The binder covers a patch of beta strands and surrounding loops on the carboxypeptidase regulatory-like domain-containing protein from Anatilimnocola aggregata. The strands offer small polar side chains among a few hydrophobic ones, with arginines on one flank and glutamates on another.

Target sequence: MYSRLAICVVLTWTTTIFSGCGNGVAQPEFATLHPVSGKLVRAGAPVAGGSLRFVPLSDQPEFNFNSIVEEDGSFRLTTVRTTDTRGERRPGAPAGEYSVIYYPVVVDQTVSNSEPVTLPQTVTIEANDNQIKLELPVDKPT

Starting binder, a 65-residue minibinder: SEIEEILEKMSDEDLEILDDILERIAEARMGAGEEEYDDSIAFINLVLLILRREMRRRAREKANQ

Structure prediction before any mutation:
């Protein structure tokens, strides 16, 4: 009795959250990952909150490279498989060149400037410990 | 704010679970919606910021005991 009710509730909730979950196909192996951390700044000040997506210039459709930006602007990059939304998050990323997209924090539903920002410069991740400073573009007055 | 009031009433364990869930949802949406902008990411990022601020506040209180 209870197991059917619990299954229905879990299925409803997980279907909403885990739409697009991959199947039982063999999971791709993680490449060698190198630590990546840093700070996000705008006009010399830390940017509080938001998230980052690092998009490799080489085609790597099996992985995503993401971070949450902390209140002090700090971030640590993690790698996840695109086929497994509940899957393992491993710290770091493969060496290579990346384009970076910043996803901001909404400040109230009245703020219209919540669109993602692609940073103007690419970032190179090296096969060692990486400490990276990211700078958001500064809007000019008028 | 209403978000802060709700989060302040949650247990430490429930905050950790919510943080993990929200981070996973944000990751999935960033990877999936590149041609379609999705305001939900910006809202999730707001909740994560407030959530992690509350978790840090609780950690400071425990360190002072």
């Amino acid at each position: 009795m209870y197991s059917r009710l619990a299954i229905c509730v879990v299925l409803t909730w997980t279907t909403t959250i885990f739409s697009g979950c991959g199947n039982g196909v063999a999971q791709p192996e993680f490449a060698t990952l190198h630590p990546v951390s840093g700070k996000l700044v705008r006009a010399g000040a830390p940017v509080a909150g938001g998230s980052l997506r690092f998009v490799p210039l080489s085609d790597q459709p099996e992985f995503n490279f993401n971070s949450i930006v902390e209140e002090d602007g700090s971030f640590r990059l993690t790698t996840v498989r695109t086929t497994d939304t509940r899957g393992e998050r491993r710290p770091g990323a493969p060496a290579g060149e990346y384009s970076v997209i910043y996803y901001p924090v909404v400040v109230d539903q009245t703020v219209s400037n919540s669109e993602p920002v692609t940073l103007p410069q690419t970032v190179t991740i090296e096969a060692n410990d990486n400490q990276i400073k990211l700078e958001l573009p500064v809007d000019k007055p008028t | 704010s209403e978000i802060e009031e709700i989060l302040e009433k949650m247990s430490d364990e429930d905050l950790e679970i919510l943080d993990d869930i929200l981070e996973r949802i944000a990751e999935a949406r960033m990877g999936a919606g590149e041609e379609e902008y999705d305001d939900s990411i910006a809202f999730i990022n707001l909740v994560l910021l407030i959530l992690r601020r509350e978790m840090r506040r609780r950690a400071r209180e425990k360190a002072n005991q």

The binder's second helix meets target N66 and the loop bearing R86 and R89. Its third helix runs past target Y103 and V106 toward E70 and E71. Each variant is compared with the parent sequence, the best design so far, and changes always refer to binder residues. All structures and outcomes here are computed predictions, not measurements.

## Variant 1: E27D+R52L

Binder E27 rests against target N66 and R89, while R52 touches target I68 and forms a salt bridge with E70. The modelled complex is less tight than the parent's. D27 hydrogen-bonds to target N66 but leaves R89, and L52 only grazes I68. Shorter side chains and the lost salt bridge may both contribute.

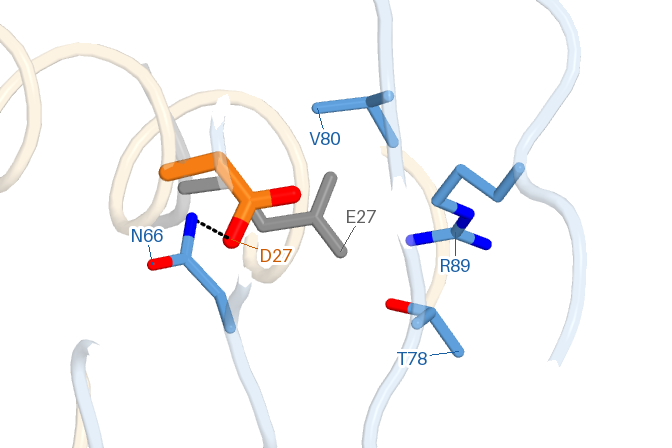
E27D near target N66 and R89, with the old side chain gray, the new one orange and target residues blue. Each close-up shows one of several predicted models, with close polar atoms joined by dashes; some don't hold up in repeat predictions, and the text doesn't count them.

## Variant 2: M30W+R56K

Binder M30 lies among target S51, R53, N66 and Y103, and R56 pairs with target E70 and E71. The predicted consequence is a large loss, with no reliable placement of the binder. Tryptophan may be too bulky for methionine's site, though this pair cannot establish that.

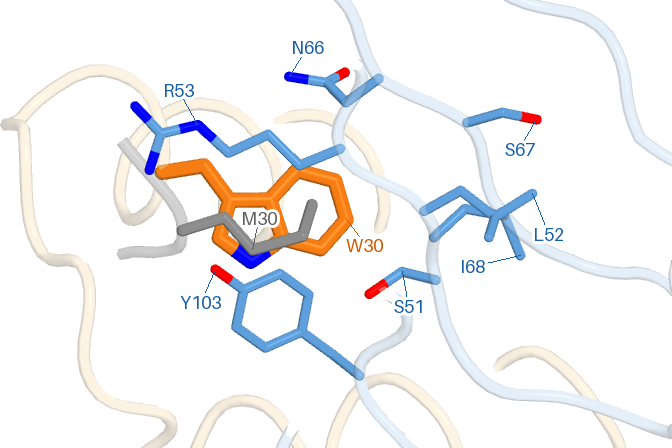
M30W among target S51, R53, N66 and Y103.

## Variant 3: R53H+R56K

Binder R53 forms a salt bridge with target E71, and R56 with both E70 and E71. With these changes in place, predicted binding is about the same. H53 hydrogen-bonds to target E71, while K56 finds no lasting partner. These salt bridges appear dispensable, which casts suspicion on M30W in variant 2.

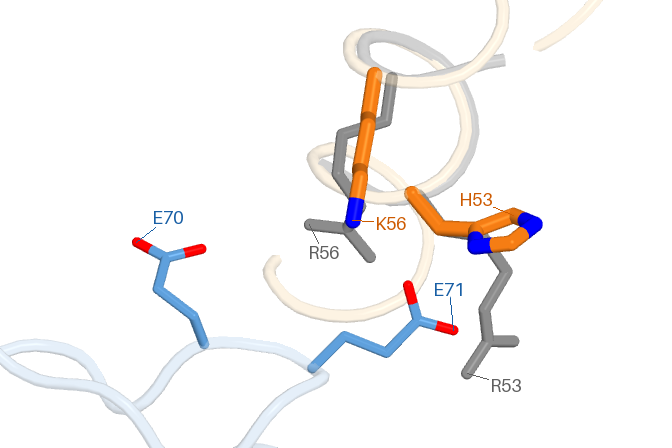
R53H and R56K beside target E70 and E71.

## Variant 4: R24D+N45H

Binder R24 hydrogen-bonds to the backbone of target R86 and G87, near the like-charged R89. Binder N45 sits against target G50 and V105, hydrogen-bonding to S51 and the backbone of Y103 and P104. The pair is expected to leave binding much weaker, and the binder's position becomes uncertain. A histidine ring may be unable to reproduce asparagine's close-fitting bonds, but R24D could also matter.

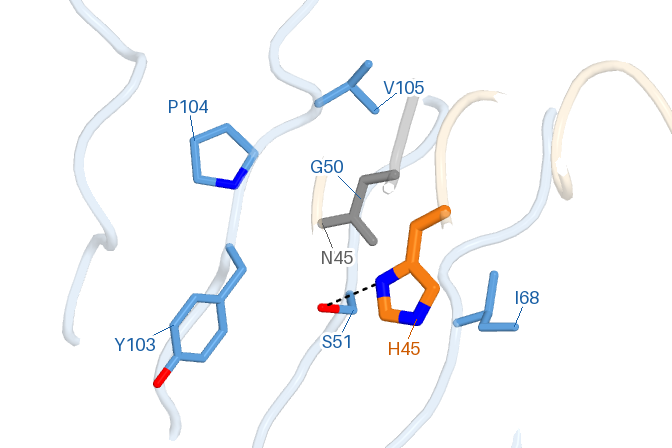
N45H near target S51, Y103 and P104.

## Variant 5: E23Q+E35K

Binder E23 touches target I68 and forms a salt bridge with R89, whereas E35 has no steady partner. The modelled complex is tighter than the parent's. Q23 keeps the I68 contact without the salt bridge, and K35 brushes target S114. Binder G31 gains a backbone hydrogen bond to target Y103, and D38 and A42 reach target P116 and S114, while M30 and Y37 lose some contacts. Removing acidic groups may help the helices settle, but neither change is isolated. This becomes the parent sequence.

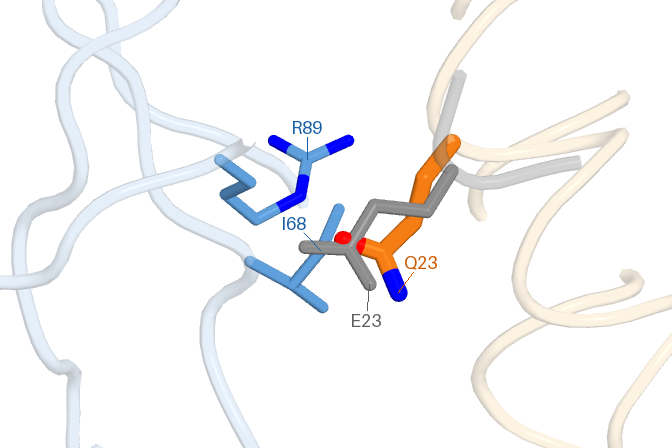
E23Q beside target I68 and R89.

## Variant 6: M30Q+A42V

Binder M30 now touches target R53 and Y103. Binder A42 lies against target V106 and S114, sharing a backbone hydrogen bond with V106. The computed result is a large loss, without a dependable pose. Branched valine could crowd that backbone pairing, and glutamine makes position 30 more polar.

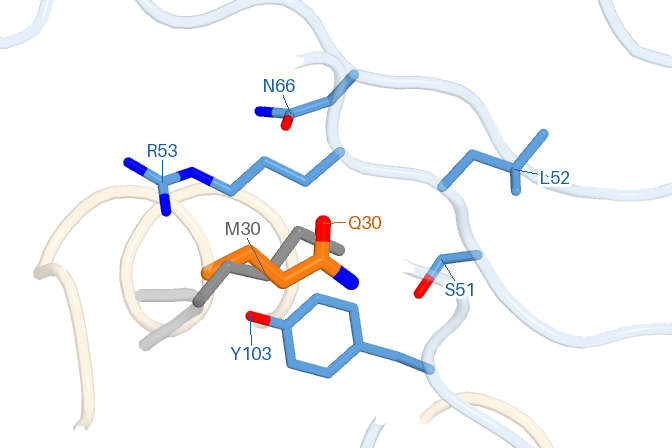
M30Q, overlaid on the parent's pose, near target R53 and Y103.

## Variant 7: N45H+R56Y

Binder N45 bonds to target S51 and nearby backbone, and R56 pairs with target E70 and E71. With both replaced, predicted binding is far weaker and no convincing complex emerges. N45H has now fared badly alongside two different changes, suggesting that the asparagine matters.

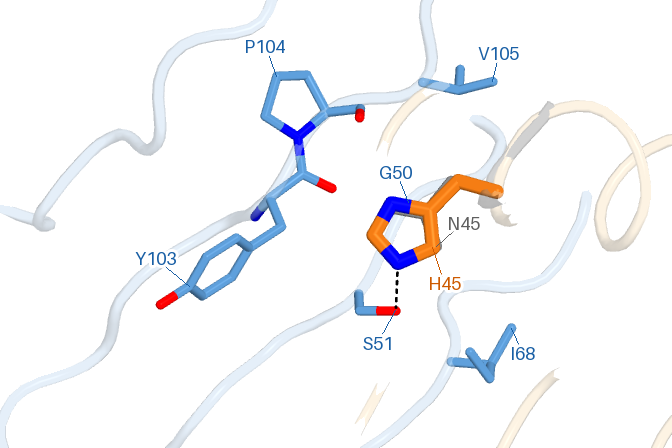
N45H among target G50, S51, Y103 and V105.

## Variant 8: L46E+R53M

Binder L46 touches target V105, and binder R53 pairs with target E71. These changes are expected to leave the binder holding less tightly. E46 shifts to target V106, and M53 touches E71 without a salt bridge. Placing a carboxylate beside valines is a plausible cost, as is losing a polar partner for E71.

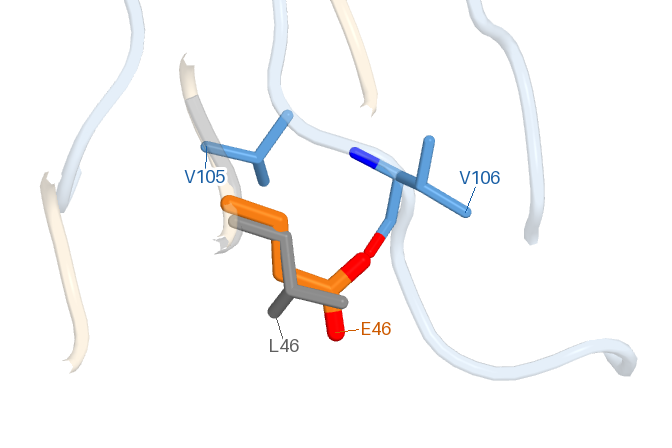
L46E beside target V105 and V106.

## Variant 9: D39S+L49S

Binder D39 hydrogen-bonds to target S114, and L49 leans on target E71. The variant is predicted to bind far less tightly, with no trustworthy pose. Serine offers less surface than leucine and favors helices less, so packing or helix stability may suffer.

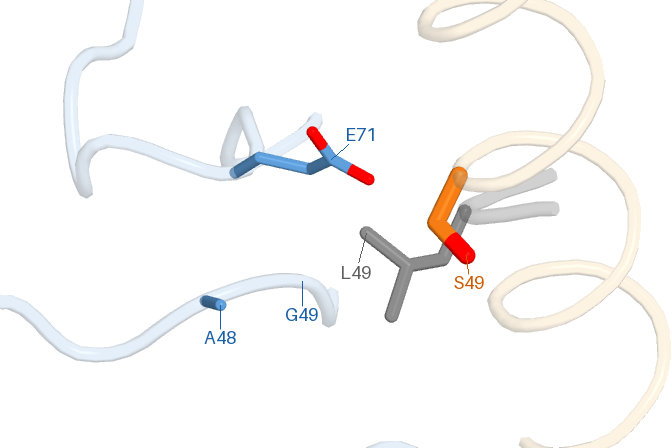
L49S near target A48, G49 and E71.

## Variant 10: R24H+M30H

Binder R24 touches target R86 and bonds to the backbone of T85 and G87, while M30 contacts target R53 and Y103. The predicted effect is a large loss. Yet H24 hydrogen-bonds to target G87 and R89, and H30 to target S51 and N66. The contacts do not explain the result, a reminder that new hydrogen bonds need not improve a design.

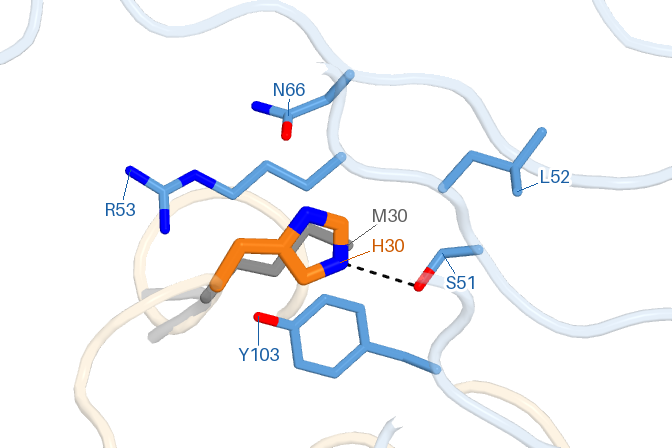
M30H near target S51, N66 and Y103, with the parent overlaid on the new pose.

## Variant 11: R24Q+M30F

Binder R24 holds the target loop around G87, and M30 rests on target R53 and Y103. With this pair in place, modelled binding is much weaker. The binder shifts, Q24 scarcely reaches target R89, and F30 has no stable contact. Both sites on the second helix seem to lose their grip.

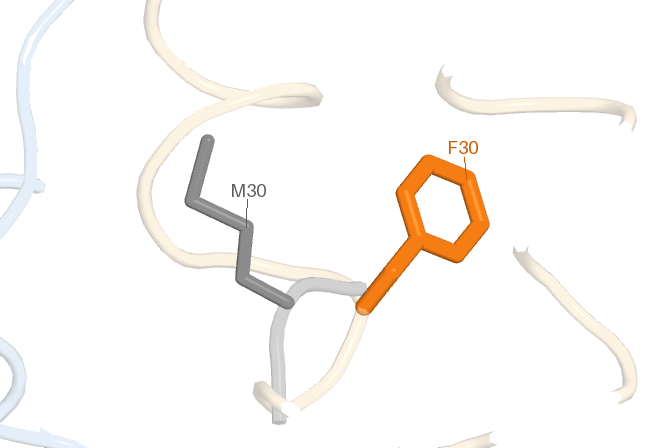
M30F, with the parent overlaid on the new pose and no target residue close enough to draw.

## Variant 12: G31M+R52Y

Binder G31 makes a backbone hydrogen bond to target Y103, and R52 contacts target I68 and E70. The changes are expected to weaken binding greatly, and the pose is unresolved. Methionine may obstruct the close approach glycine allows, while tyrosine cannot supply the salt bridge.

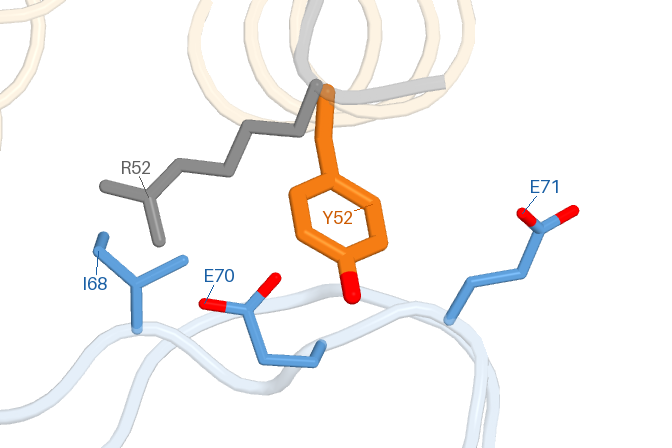
R52Y, overlaid on the parent's pose, near target I68, E70 and E71.

## Variant 13: R24Q+M30Y

Again, binder R24 starts at the target's G87 loop and M30 against target R53 and Y103. The modelled complex is about as tight as the parent's. Q24 remains almost unengaged, but Y30 hydrogen-bonds to target S51 and touches R53, N66 and Y103. Only a hydroxyl separates this design from variant 11, so the bond to S51 probably helps seat the ring.

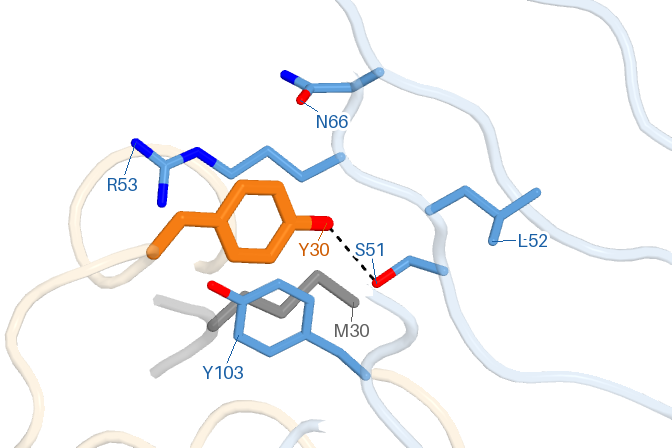
M30Y among target S51, R53, N66 and Y103.

## Variant 14: D39F+I41H

Binder D39 bonds to target S114, and I41 lies against target Y103. The computed consequence is a large loss. F39 meets target V106, H41 bonds to target S51 while touching Y103, and the binder moves, loosening R24's hold on the target loop. The new contacts apparently fail to compensate for the altered fit.

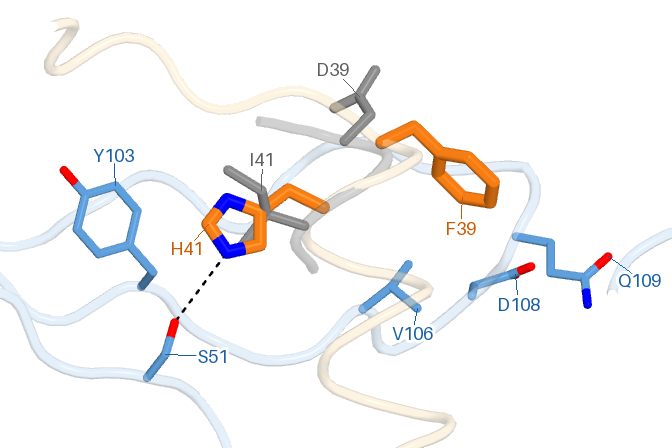
D39F and I41H near target S51, Y103 and V106, with the parent overlaid on the new pose.

## Variant 15: R24W+R56E

Binder R24 contacts target T85, R86 and G87, and R56 pairs with target E70 and E71. With these changes, predicted binding is weaker. W24 engages only target T85, and E56 sits near the negative E71. Since variant 3 tolerates losing the salt bridges, repulsion or the reduced loop contact is a likelier cause.

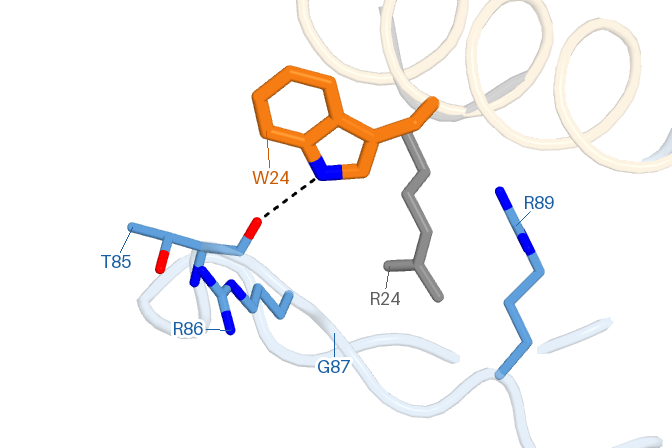
R24W beside target T85, R86, G87 and R89.

## Variant 16: R24K+D38H

Binder R24 bonds to the target loop close to the positive R89, and D38 touches target P116. The pair is expected to leave binding tighter. K24 bonds to the backbone of target R86 and touches G87, while H38 lies against target S114 and P116. Binder M30 regains its contact with target S51 and its backbone bond to R53, L49 reaches target A48, and G31 loses its bond. Less repulsion from R89 and broader packing by histidine could each help. This becomes the parent sequence.

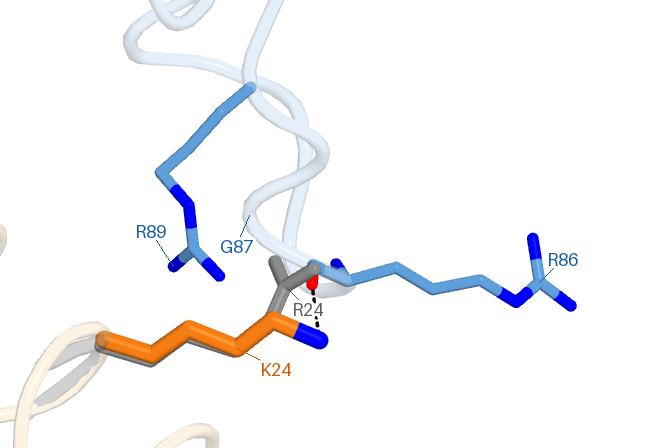
R24K near target R86, G87 and R89, with the previous parent overlaid on the new pose.

## Variant 17: A42W+N45Y

Binder A42 pairs with the backbone of target V106, and N45 bonds to target S51, Y103 and P104. The variant is predicted to bind far less tightly, and cannot be placed with confidence. Large rings probably do not fit where the helix approaches the target backbone so closely.

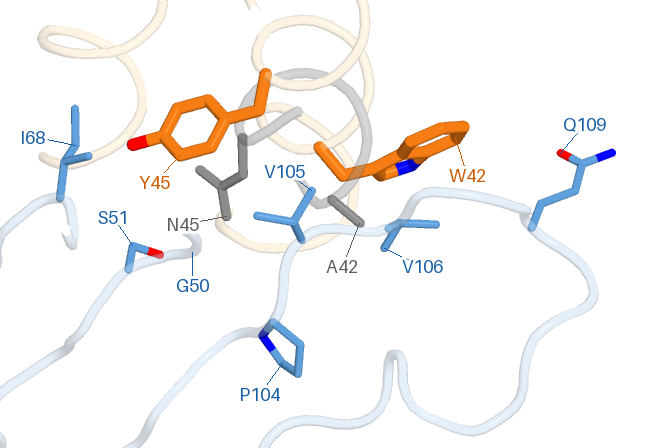
A42W and N45Y near target S51, P104, V105 and V106.

## Variant 18: K24D+M30E

Binder K24 contacts target R86 and G87, and M30 lies among target S51, R53, N66 and Y103. The modelled outcome is a loss. D24 forms a salt bridge with target R89, and E30 bonds to target S51 and N66 but leaves R53. These polar gains may not repay the lost packing and loop contacts.

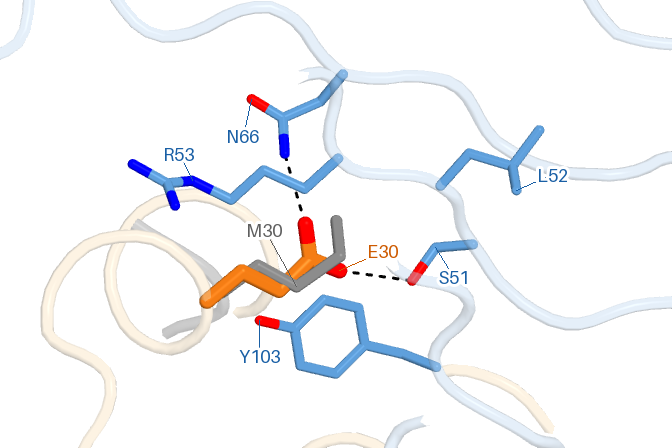
M30E among target S51, R53, N66 and Y103.

## Variant 19: Q23M+D39N

Binder Q23 touches target I68 and R89, and D39 bonds to target S114. With both changed, predicted binding is weaker. M23 and N39 keep those partners, though binder H38 loses target S114 and L49 loses target A48. The contacts at the changed positions offer no clear explanation.

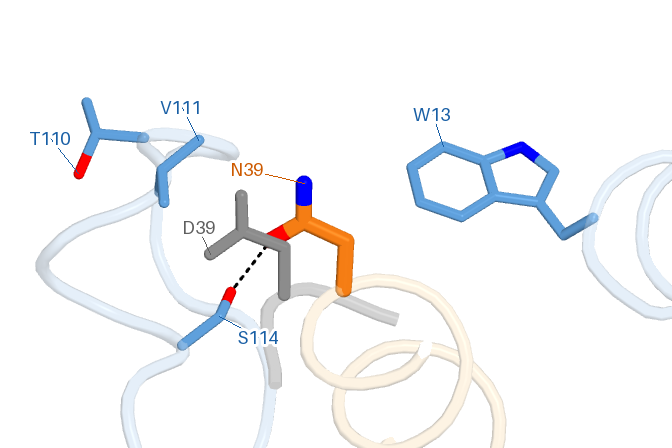
D39N near target T110, V111 and S114.

## What the target wants

The best design overall is variant 16, carrying E23Q+R24K+E35K+D38H. It has a confidently modelled interface and is predicted to bind far better than the start.

Final binder: SEIEEILEKMSDEDLEILDDILQKIAEARMGAGEKEYHDSIAFINLVLLILRREMRRRAREKANQ

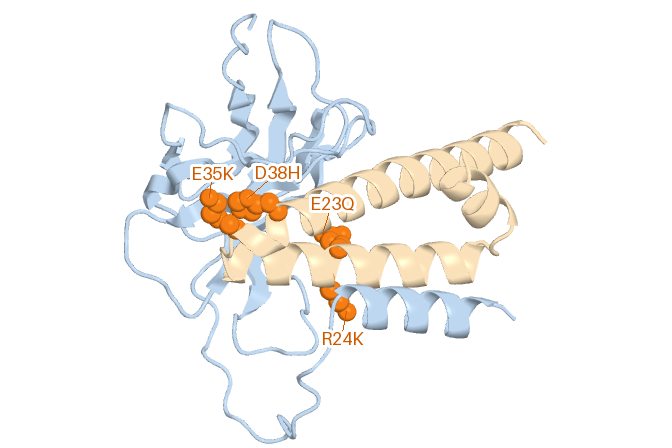
The final complex, with the target pale blue, the binder pale orange and side chains that differ from the start as orange spheres.

The predictions favor a close fit along the binder's third helix: small A42 against target V106, N45 bonding to target S51 and the Y103 and P104 backbone, and hydrophobic I41, L46 and L49 around them. On the second helix they favor methionine at 30, with tyrosine tolerated alongside R24Q, and they retain glycine at 31.

At the edges, they favor Q23 together with K35, and K24 together with H38. Binder D39 keeps its bond to target S114, and R52 its salt bridge to target E70, while positions 53 and 56 accept histidine and lysine.

Because changes come in pairs, most individual preferences remain inferences. The predictions argue against larger residues at 42 and 45, phenylalanine or tryptophan at 30, and acidic side chains facing the target's valines or glutamates.